Scientist: The target is RlmH, a 23S rRNA methyltransferase from Clostridiaceae: MTIHLLCLGTLKENYLKDAQRDLVASLVRKNGINSCQIIEFNEEPLNEQASQGQIQSALAMEATRIREKIPKNARLICLDINGKPAKPDFFAAVRTKMQDIGQTDLVLIIGGSNGIHESLKRQAKHRISFSHLTYPHQLFRIALLEALALYL

The starting design is a 90-residue minibinder: GLEKIKKKLKGILKNMKKLKKDVEELIENGADEKIGFFLSSMFIKAFKRIFRNVFENPSNDPEVLELIKQGKEKIEEVDDLLKILEKMNQ

Predicted starting complex, target first:
Amino acid sequence: MTIHLLCLGTLKENYLKDAQRDLVASLVRKNGINSCQIIEFNEEPLNEQASQGQIQSALAMEATRIREKIPKNARLICLDINGKPAKPDFFAAVRTKMQDIGQTDLVLIIGGSNGIHESLKRQAKHRISFSHLTYPHQLFRIALLEALALYL
Amino acid sequence: GLEKIKKKLKGILKNMKKLKKDVEELIENGADEKIGFFLSSMFIKAFKRIFRNVFENPSNDPEVLELIKQGKEKIEEVDDLLKILEKMNQ
């Protein structure tokens, strides 16, 4: 299995980059995990007073760039605050299903400040909420990697 | 520099205090304890990992040492609350 983590935004601090590196190393040591690739995308710039139309246009541009990095026949998960709350067994169940049908690519999308464009959410097999808690996006990525390393 | 390190540690502590409060609310309200326990556990693991390098290579600056002490204390407080929440989930 190859994991593709497609992220809006970048890790700014070395301690976060180090945490990510260590978690990726732990993840690829798991039986059946071949690699974990993390691709960072810049958010489309928006001012504080952006209209809903401007927000949707920015999200559509982000989605176009993200979609170019999604392999064929990948299982796609959108991390969406309005998605189903992630149960403890979610990631293990996804791995089992992928093994059962011979699917080899897992893609997780972490949206930016304004979320993920609806076209990607409609394309996704799963739309899950990993937290209703308002944490910085960089901490959210590290918490998600902890869950993947433990339960995938 | 030193002031950048202090700012980062204060920010991390703020998020850890928020996590503690969120876990306390889960215990008080009792709803979705299994999911709440899972998610809170992942965030505390993230904080422990992020803090690890700071814990292993502490500065001699008194304010940095105090912030590290507060971080360790907050981690212990959250771990204790998560044990309570875990028991509620059976």
């Amino acid at each position: 299995m190859t994991i593709h983590l497609l992220c809006l935004g970048t890790l700014k601090e070395n301690y976060l980059k180090d945490a990510q590196r260590d978690l990726v190393a732990s993840l690829v040591r798991k039986n059946g995990i071949n690699s974990c690739q993390i691709i960072e995308f810049n958010e489309e710039p928006l001012n504080e007073q952006a209209s809903q139309g401007q927000i949707q246009s920015a999200l559509a541009m982000e989605a176009t760039r993200i979609r170019e990095k999604i392999p064929k026949n990948a299982r796609l998960i959108c991390l969406d605050i309005n998605g189903k709350p992630a149960k403890p067994d979610f990631f293990a169940a996804v791995r089992t299903k992928m093994q059962d049908i011979g699917q080899t690519d897992l893609v997780l999308i972490i949206g930016g400040s304004n979320g993920i464009h609806e076209s990607l959410k409609r394309q996704a097999k799963h739309r899950i909420s990993f937290s209703h808690l308002t944490y910085p996006h960089q901490l959210f990525r590290i918490a998600l990697l902890e869950a993947l390393a433990l339960y995938l | 520099g030193l002031e950048k390190i202090k700012k980062k540690l204060k920010g991390i502590l703020k998020n850890m205090k928020k996590l503690k409060k969120d876990v306390e609310e889960l215990i008080e309200n009792g709803a979705d304890e299994k999911i709440g326990f899972f998610l809170s556990s992942m965030f505390i693991k993230a904080f422990k990992r992020i803090f690890r390098n700071v814990f292993e290579n502490p500065s001699n600056d008194p304010e940095v040492l105090e912030l590290i002490k507060q971080g360790k204390e907050k981690i212990e407080e959250v771990d204790d609350l998560l044990k309570i929440l875990e028991k509620m989930n059976q």

Where do they meet?

Colleague: Binder helix 2 lies across a largely hydrophobic target surface including F130, L139, A143 and Y151, with E146 alongside. Helix 1 runs past target E13, Y15 and Y135. Structures and binding outcomes here are all computed, with no experiments behind them. Each candidate is built on and compared with the incumbent, the best design so far.

Scientist: What does K45E+A46V+F47Y do to the binder?

Colleague: It scores far below the starting design. Binder K45 rests against target E146 and L150, so glutamate there brings like charges together. Repulsion is a likely cause, though V46 and Y47, which keep their positions' contacts, could contribute. Helix 1 also loses some packing on target T134 and Y135.

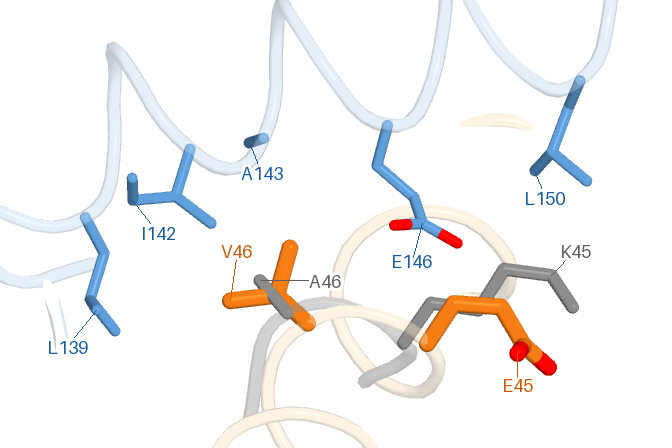
A46V and K45E near target I142, A143 and E146, with old side chains gray, new ones orange and target residues blue. In every panel, a dashed line is a polar contact in that particular model; only those that persist from model to model count as bonds in the text.

Scientist: And F38N+L39W?

Colleague: Predicted binding is essentially unchanged. Binder F38 spreads over target A86, K87, P88, F130 and Y151, while asparagine reaches only P88. The bulky W39 covers much of that ground and hydrogen bonds to the A86 backbone, perhaps compensating.

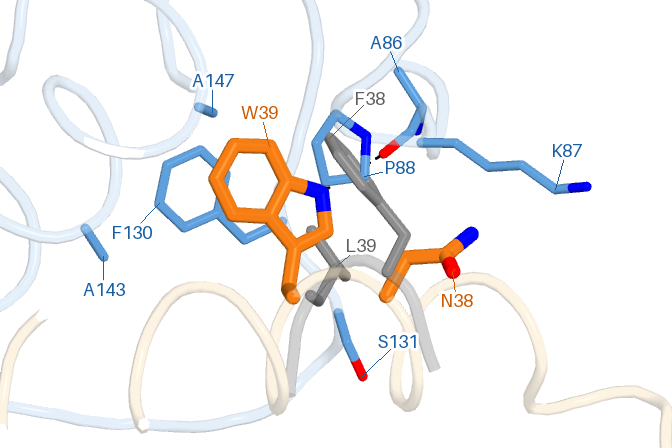
L39W and F38N beside target A86, P88 and F130.

Scientist: How about D22N+F38L+F47L?

Colleague: That scores below the incumbent. The smaller L38 keeps only target P88 and Y151, while L47 still touches L139. Binder N22 trades a hydrogen bond to target Y135 for one to the T134 backbone, and binder K8 loses its salt bridge to E13. Any of these shifts could matter.

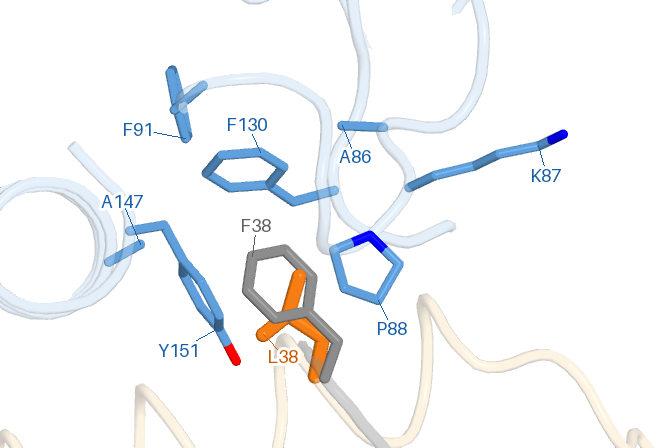
F38L near target P88, F130 and Y151.

Scientist: What happens with L39N+R52H?

Colleague: It scores about level. N39 exchanges packing on target F130 for a hydrogen bond to its backbone. H52 gives up the salt bridge to target D22, suggesting that this pairing is dispensable or its loss is offset.

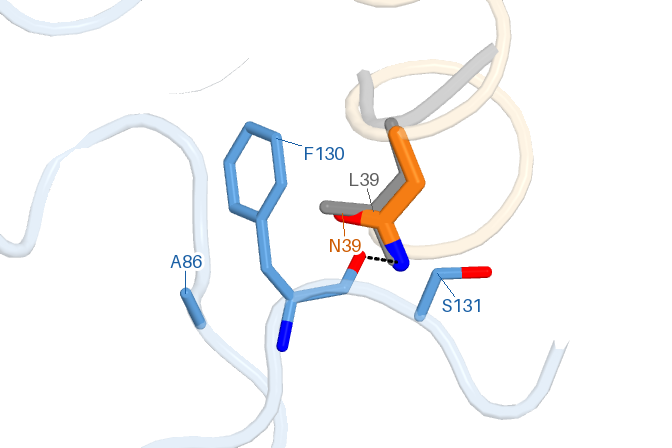
L39N beside target F130 and S131.

Scientist: And K34E+F38H?

Colleague: Predicted binding is weaker. Binder K34 only grazes target P88, and E34 makes no lasting contact. H38 retains just P88, so the likelier cost is losing phenylalanine's broad hydrophobic cover with nothing to replace it.

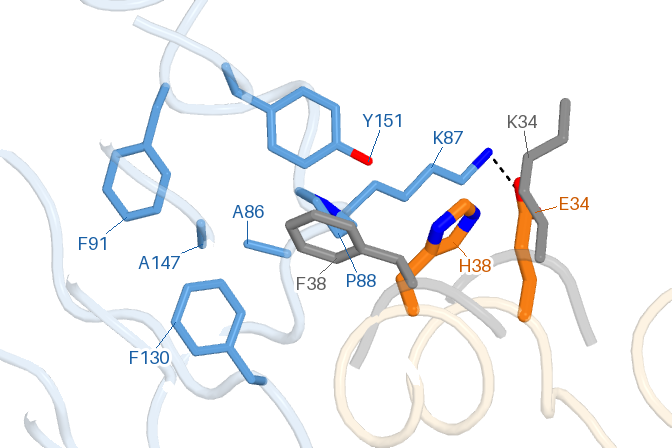
F38H and K34E near target P88, F130 and Y151.

Scientist: What about F43V+R49Y?

Colleague: It scores far below the incumbent, and the binder has no reliable placement. Originally F43 nestles among target S131, Y135, F140 and A143, and R49 forms a salt bridge with E146. Valine may leave a hollow and tyrosine lacks the charge, but their effects cannot be separated.

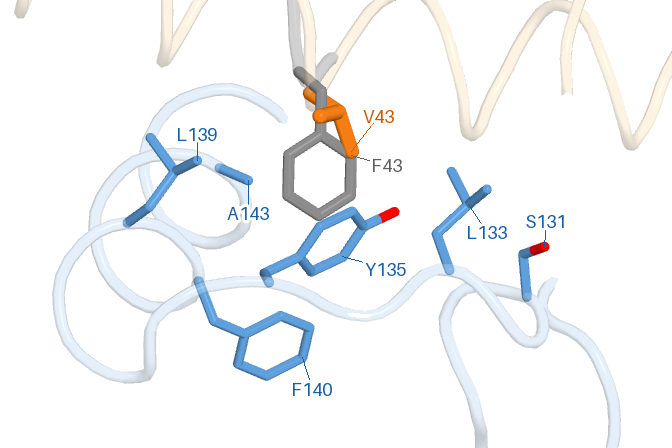
F43V among target Y135, F140 and A143.

Scientist: How does K34W+A46L fare?

Colleague: It is predicted to weaken binding greatly, and the docking is again too uncertain to read. Binder A46 sits against target I142 and A143, where leucine plausibly has no room. Tryptophan at the peripheral position 34 might also interfere.

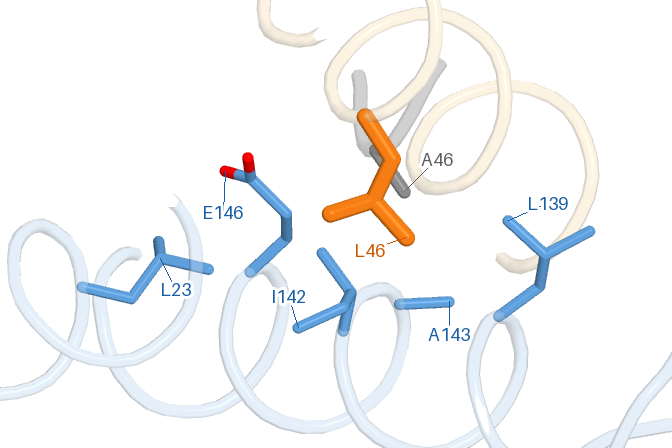
A46L, laid onto the earlier design's pose, near target I142 and A143.

Scientist: And K8N+L39I?

Colleague: Predicted binding is stronger, making this the incumbent. N8 replaces lysine's salt bridge to target E13 with a hydrogen bond and still touches Y15, while binder K4 picks up a salt bridge to E13. The branched I39 keeps target F130 and adds S131. Either adjustment could be responsible.

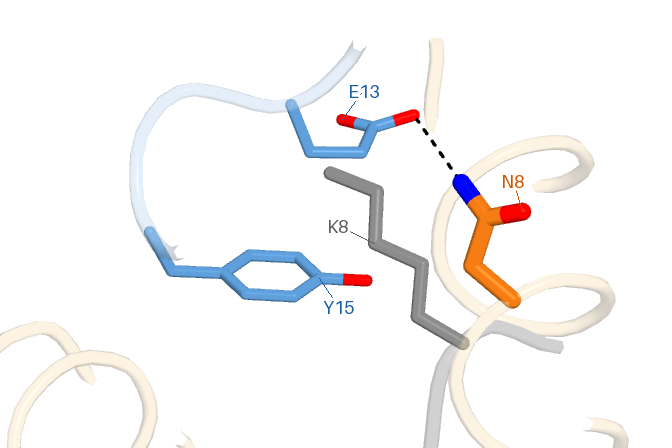
K8N beside target E13 and Y15.

Scientist: What does F38Y+R52K give?

Colleague: It scores on a par with the incumbent. Tyrosine preserves most of the ring's packing, losing target F91. Binder R52 by now only brushes target D22, so little is lost when lysine fails to engage.

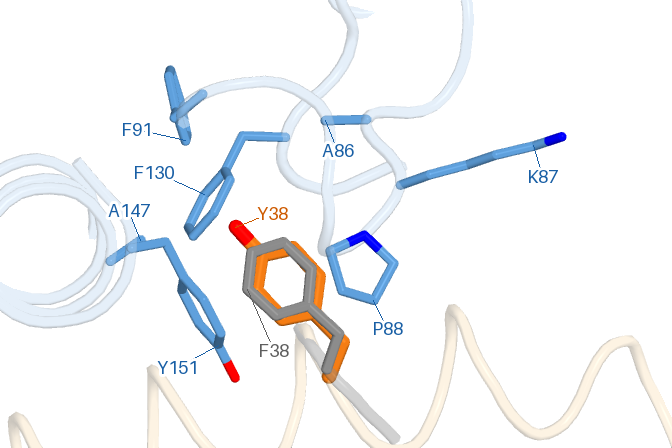
F38Y near target K87, P88, F130 and Y151.

Scientist: And I39A+R49P?

Colleague: Predicted binding is much weaker. A39 still touches target F130 and S131, but P49 loses arginine's packing on target A19 and L23 and its salt bridge to E146. Proline also tends to disrupt helices, making it the main suspect.

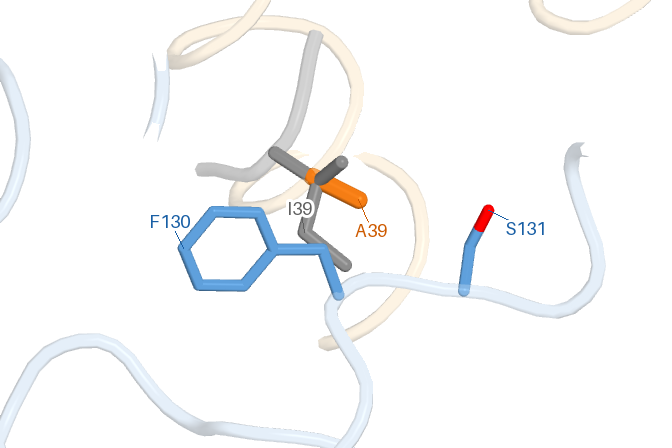
I39A beside target F130 and S131.

Scientist: What comes of G11Y+K45R+N53I?

Colleague: It scores above the incumbent and replaces it. Y11 reaches target P136 and L139, where glycine offers no side chain. R45 keeps lysine's packing and adds a salt bridge to E146. I53 trades a hydrogen bond to the target Y15 backbone for wider packing across Y15, D18 and A19. Each could plausibly help.

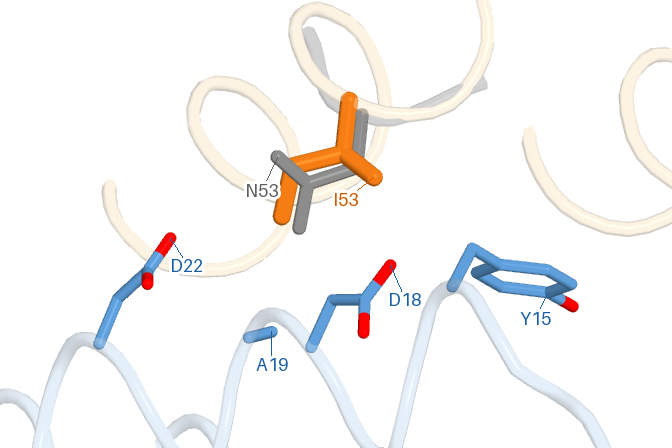
N53I against target Y15, D18 and A19.

Scientist: How about M42F+R49Y?

Colleague: The pair is predicted to weaken binding. F42 stays in methionine's pocket by target F130, A147 and Y151, though binder F38 loses touch with F130. Y49 hydrogen bonds to target D22 but abandons L23 and the E146 salt bridge, which may be the greater cost.

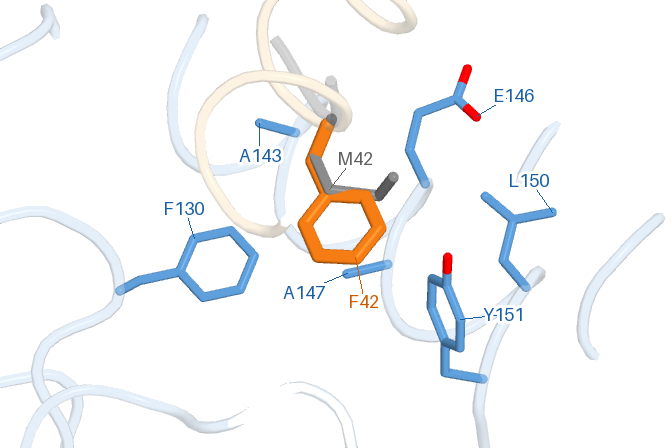
M42F among target F130, A143, A147 and Y151.

Scientist: And I12V+F38Y+M42Y?

Colleague: Predicted binding stays about the same. V12 maintains the contact with target Y15. Y42 gains target A143 and L150 while leaving E146, and Y38 retreats to P88 alone. The neighbouring rings may compete for the same surface.

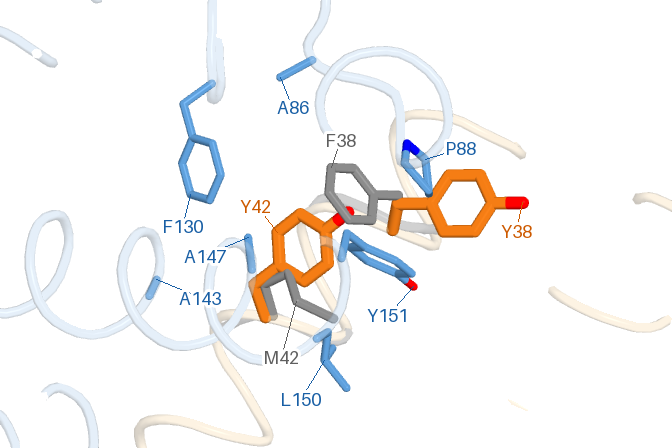
M42Y and F38Y near target P88, F130 and Y151.

Scientist: What about N8L+K18G?

Colleague: It scores far below the incumbent. L8 still touches target Y15, but G18 loses lysine's packing on Y135 and hydrogen bond to the T134 backbone. Binder D22 also loses its bond to Y135. Glycine's flexibility may loosen this stretch of helix 1.

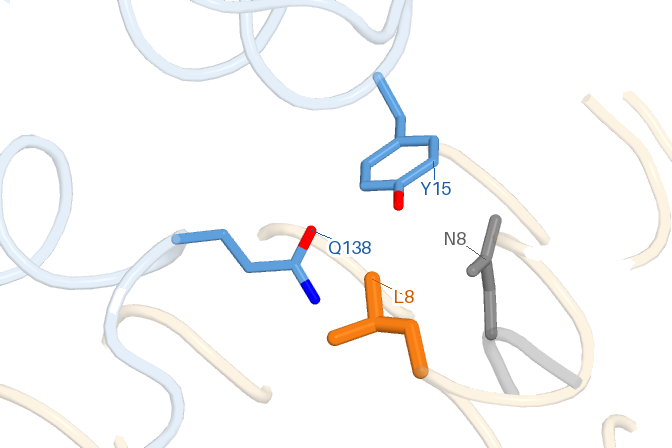
N8L near target Y15 and Q138, with the old binder laid onto the new pose.

Scientist: How does M42Y+F47L do?

Colleague: It is predicted to strengthen binding, so both changes carry forward. With F38 as its neighbour, Y42 packs on target F130, A143, A147 and Y151 and hydrogen bonds to the A86 backbone, which methionine does not. L47 keeps L139 but leaves Y135, while binder F43 gains F130 and L139. Both changes appear in earlier candidates without a gain, so context seems to matter.

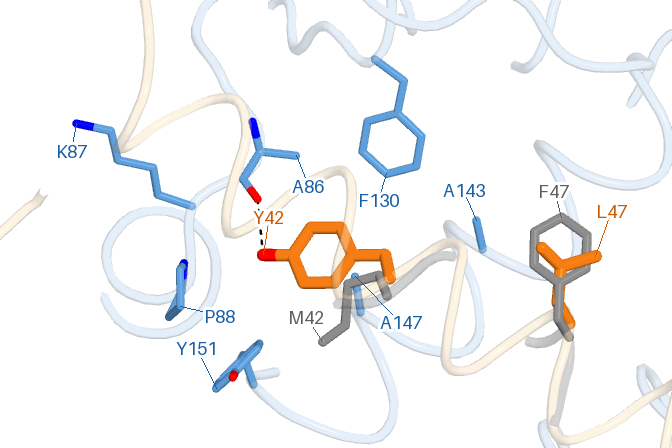
M42Y and F47L, with target A86, F130, A147 and Y151 drawn.

Scientist: And F38Y+I50N?

Colleague: It scores roughly even. Y38 keeps target P88 and drops K87, while N50 touches Y15 as isoleucine does. Both positions appear to accept some polarity here.

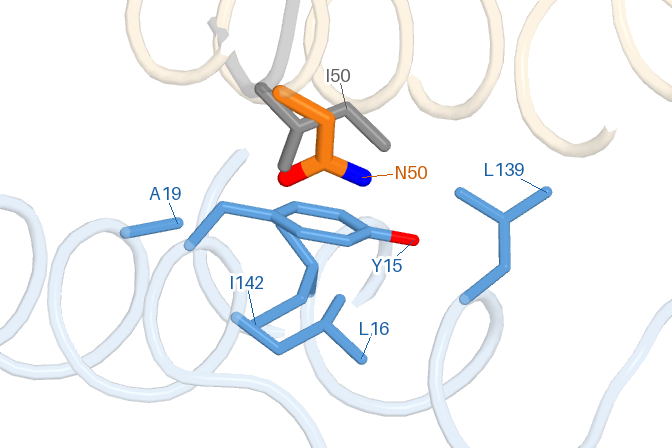
I50N near target Y15, L16 and A19.

Scientist: What does N15E+Y42F do?

Colleague: Predicted binding is weaker. F42 still fills the pocket but lacks the hydroxyl to bond with target A86. That fits a useful hydrogen bond, although binder E15, which adds P136 to asparagine's L139 contact, also puts a charge against a nonpolar patch.

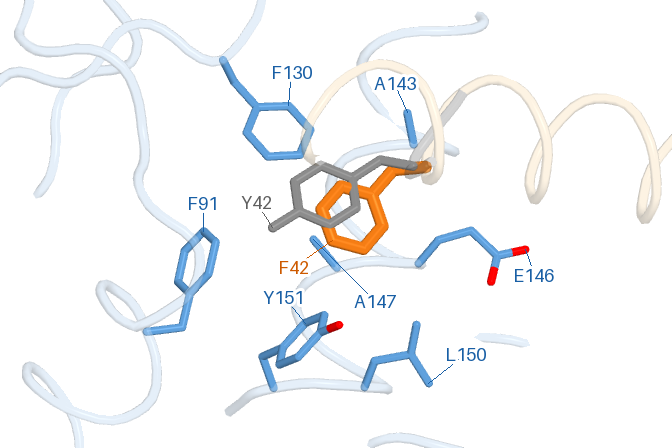
Y42F among target F130, A143, A147 and Y151.

Scientist: Which design is best overall?

Colleague: The one carrying K8N+G11Y+L39I+M42Y+K45R+F47L+N53I. It scores far above the start, with a confidently predicted interface: GLEKIKKNLKYILKNMKKLKKDVEELIENGADEKIGFFISSYFIRALKRIFRIVFENPSNDPEVLELIKQGKEKIEEVDDLLKILEKMNQ

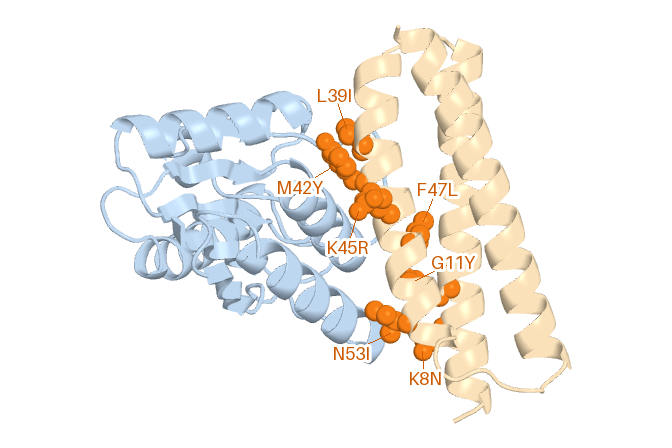
The final complex, target pale blue and binder pale orange, with side chains that differ from the start as orange spheres.

Scientist: So what does this target want from a binder?

Colleague: The predictions favor an aromatic core on helix 2: F43 by target Y135 and F140, and Y42 by F130 with its hydroxyl reaching A86. They favor a small residue at binder position 46, arginines at 45 and 49 facing target E146, and nonpolar cover from binder F38, I39, L47 and I53. On helix 1, Y11 meets target P136, while K18 and D22 hold the loop around Y135. Binder positions 50 and 52 look more forgiving.

Since the changes come in groups, individual roles remain inferences. With that caveat, the predictions argue against negative charge facing target E146, bulk at binder 46, shrinking F43, replacing R49, and proline or glycine at contact positions within the helices.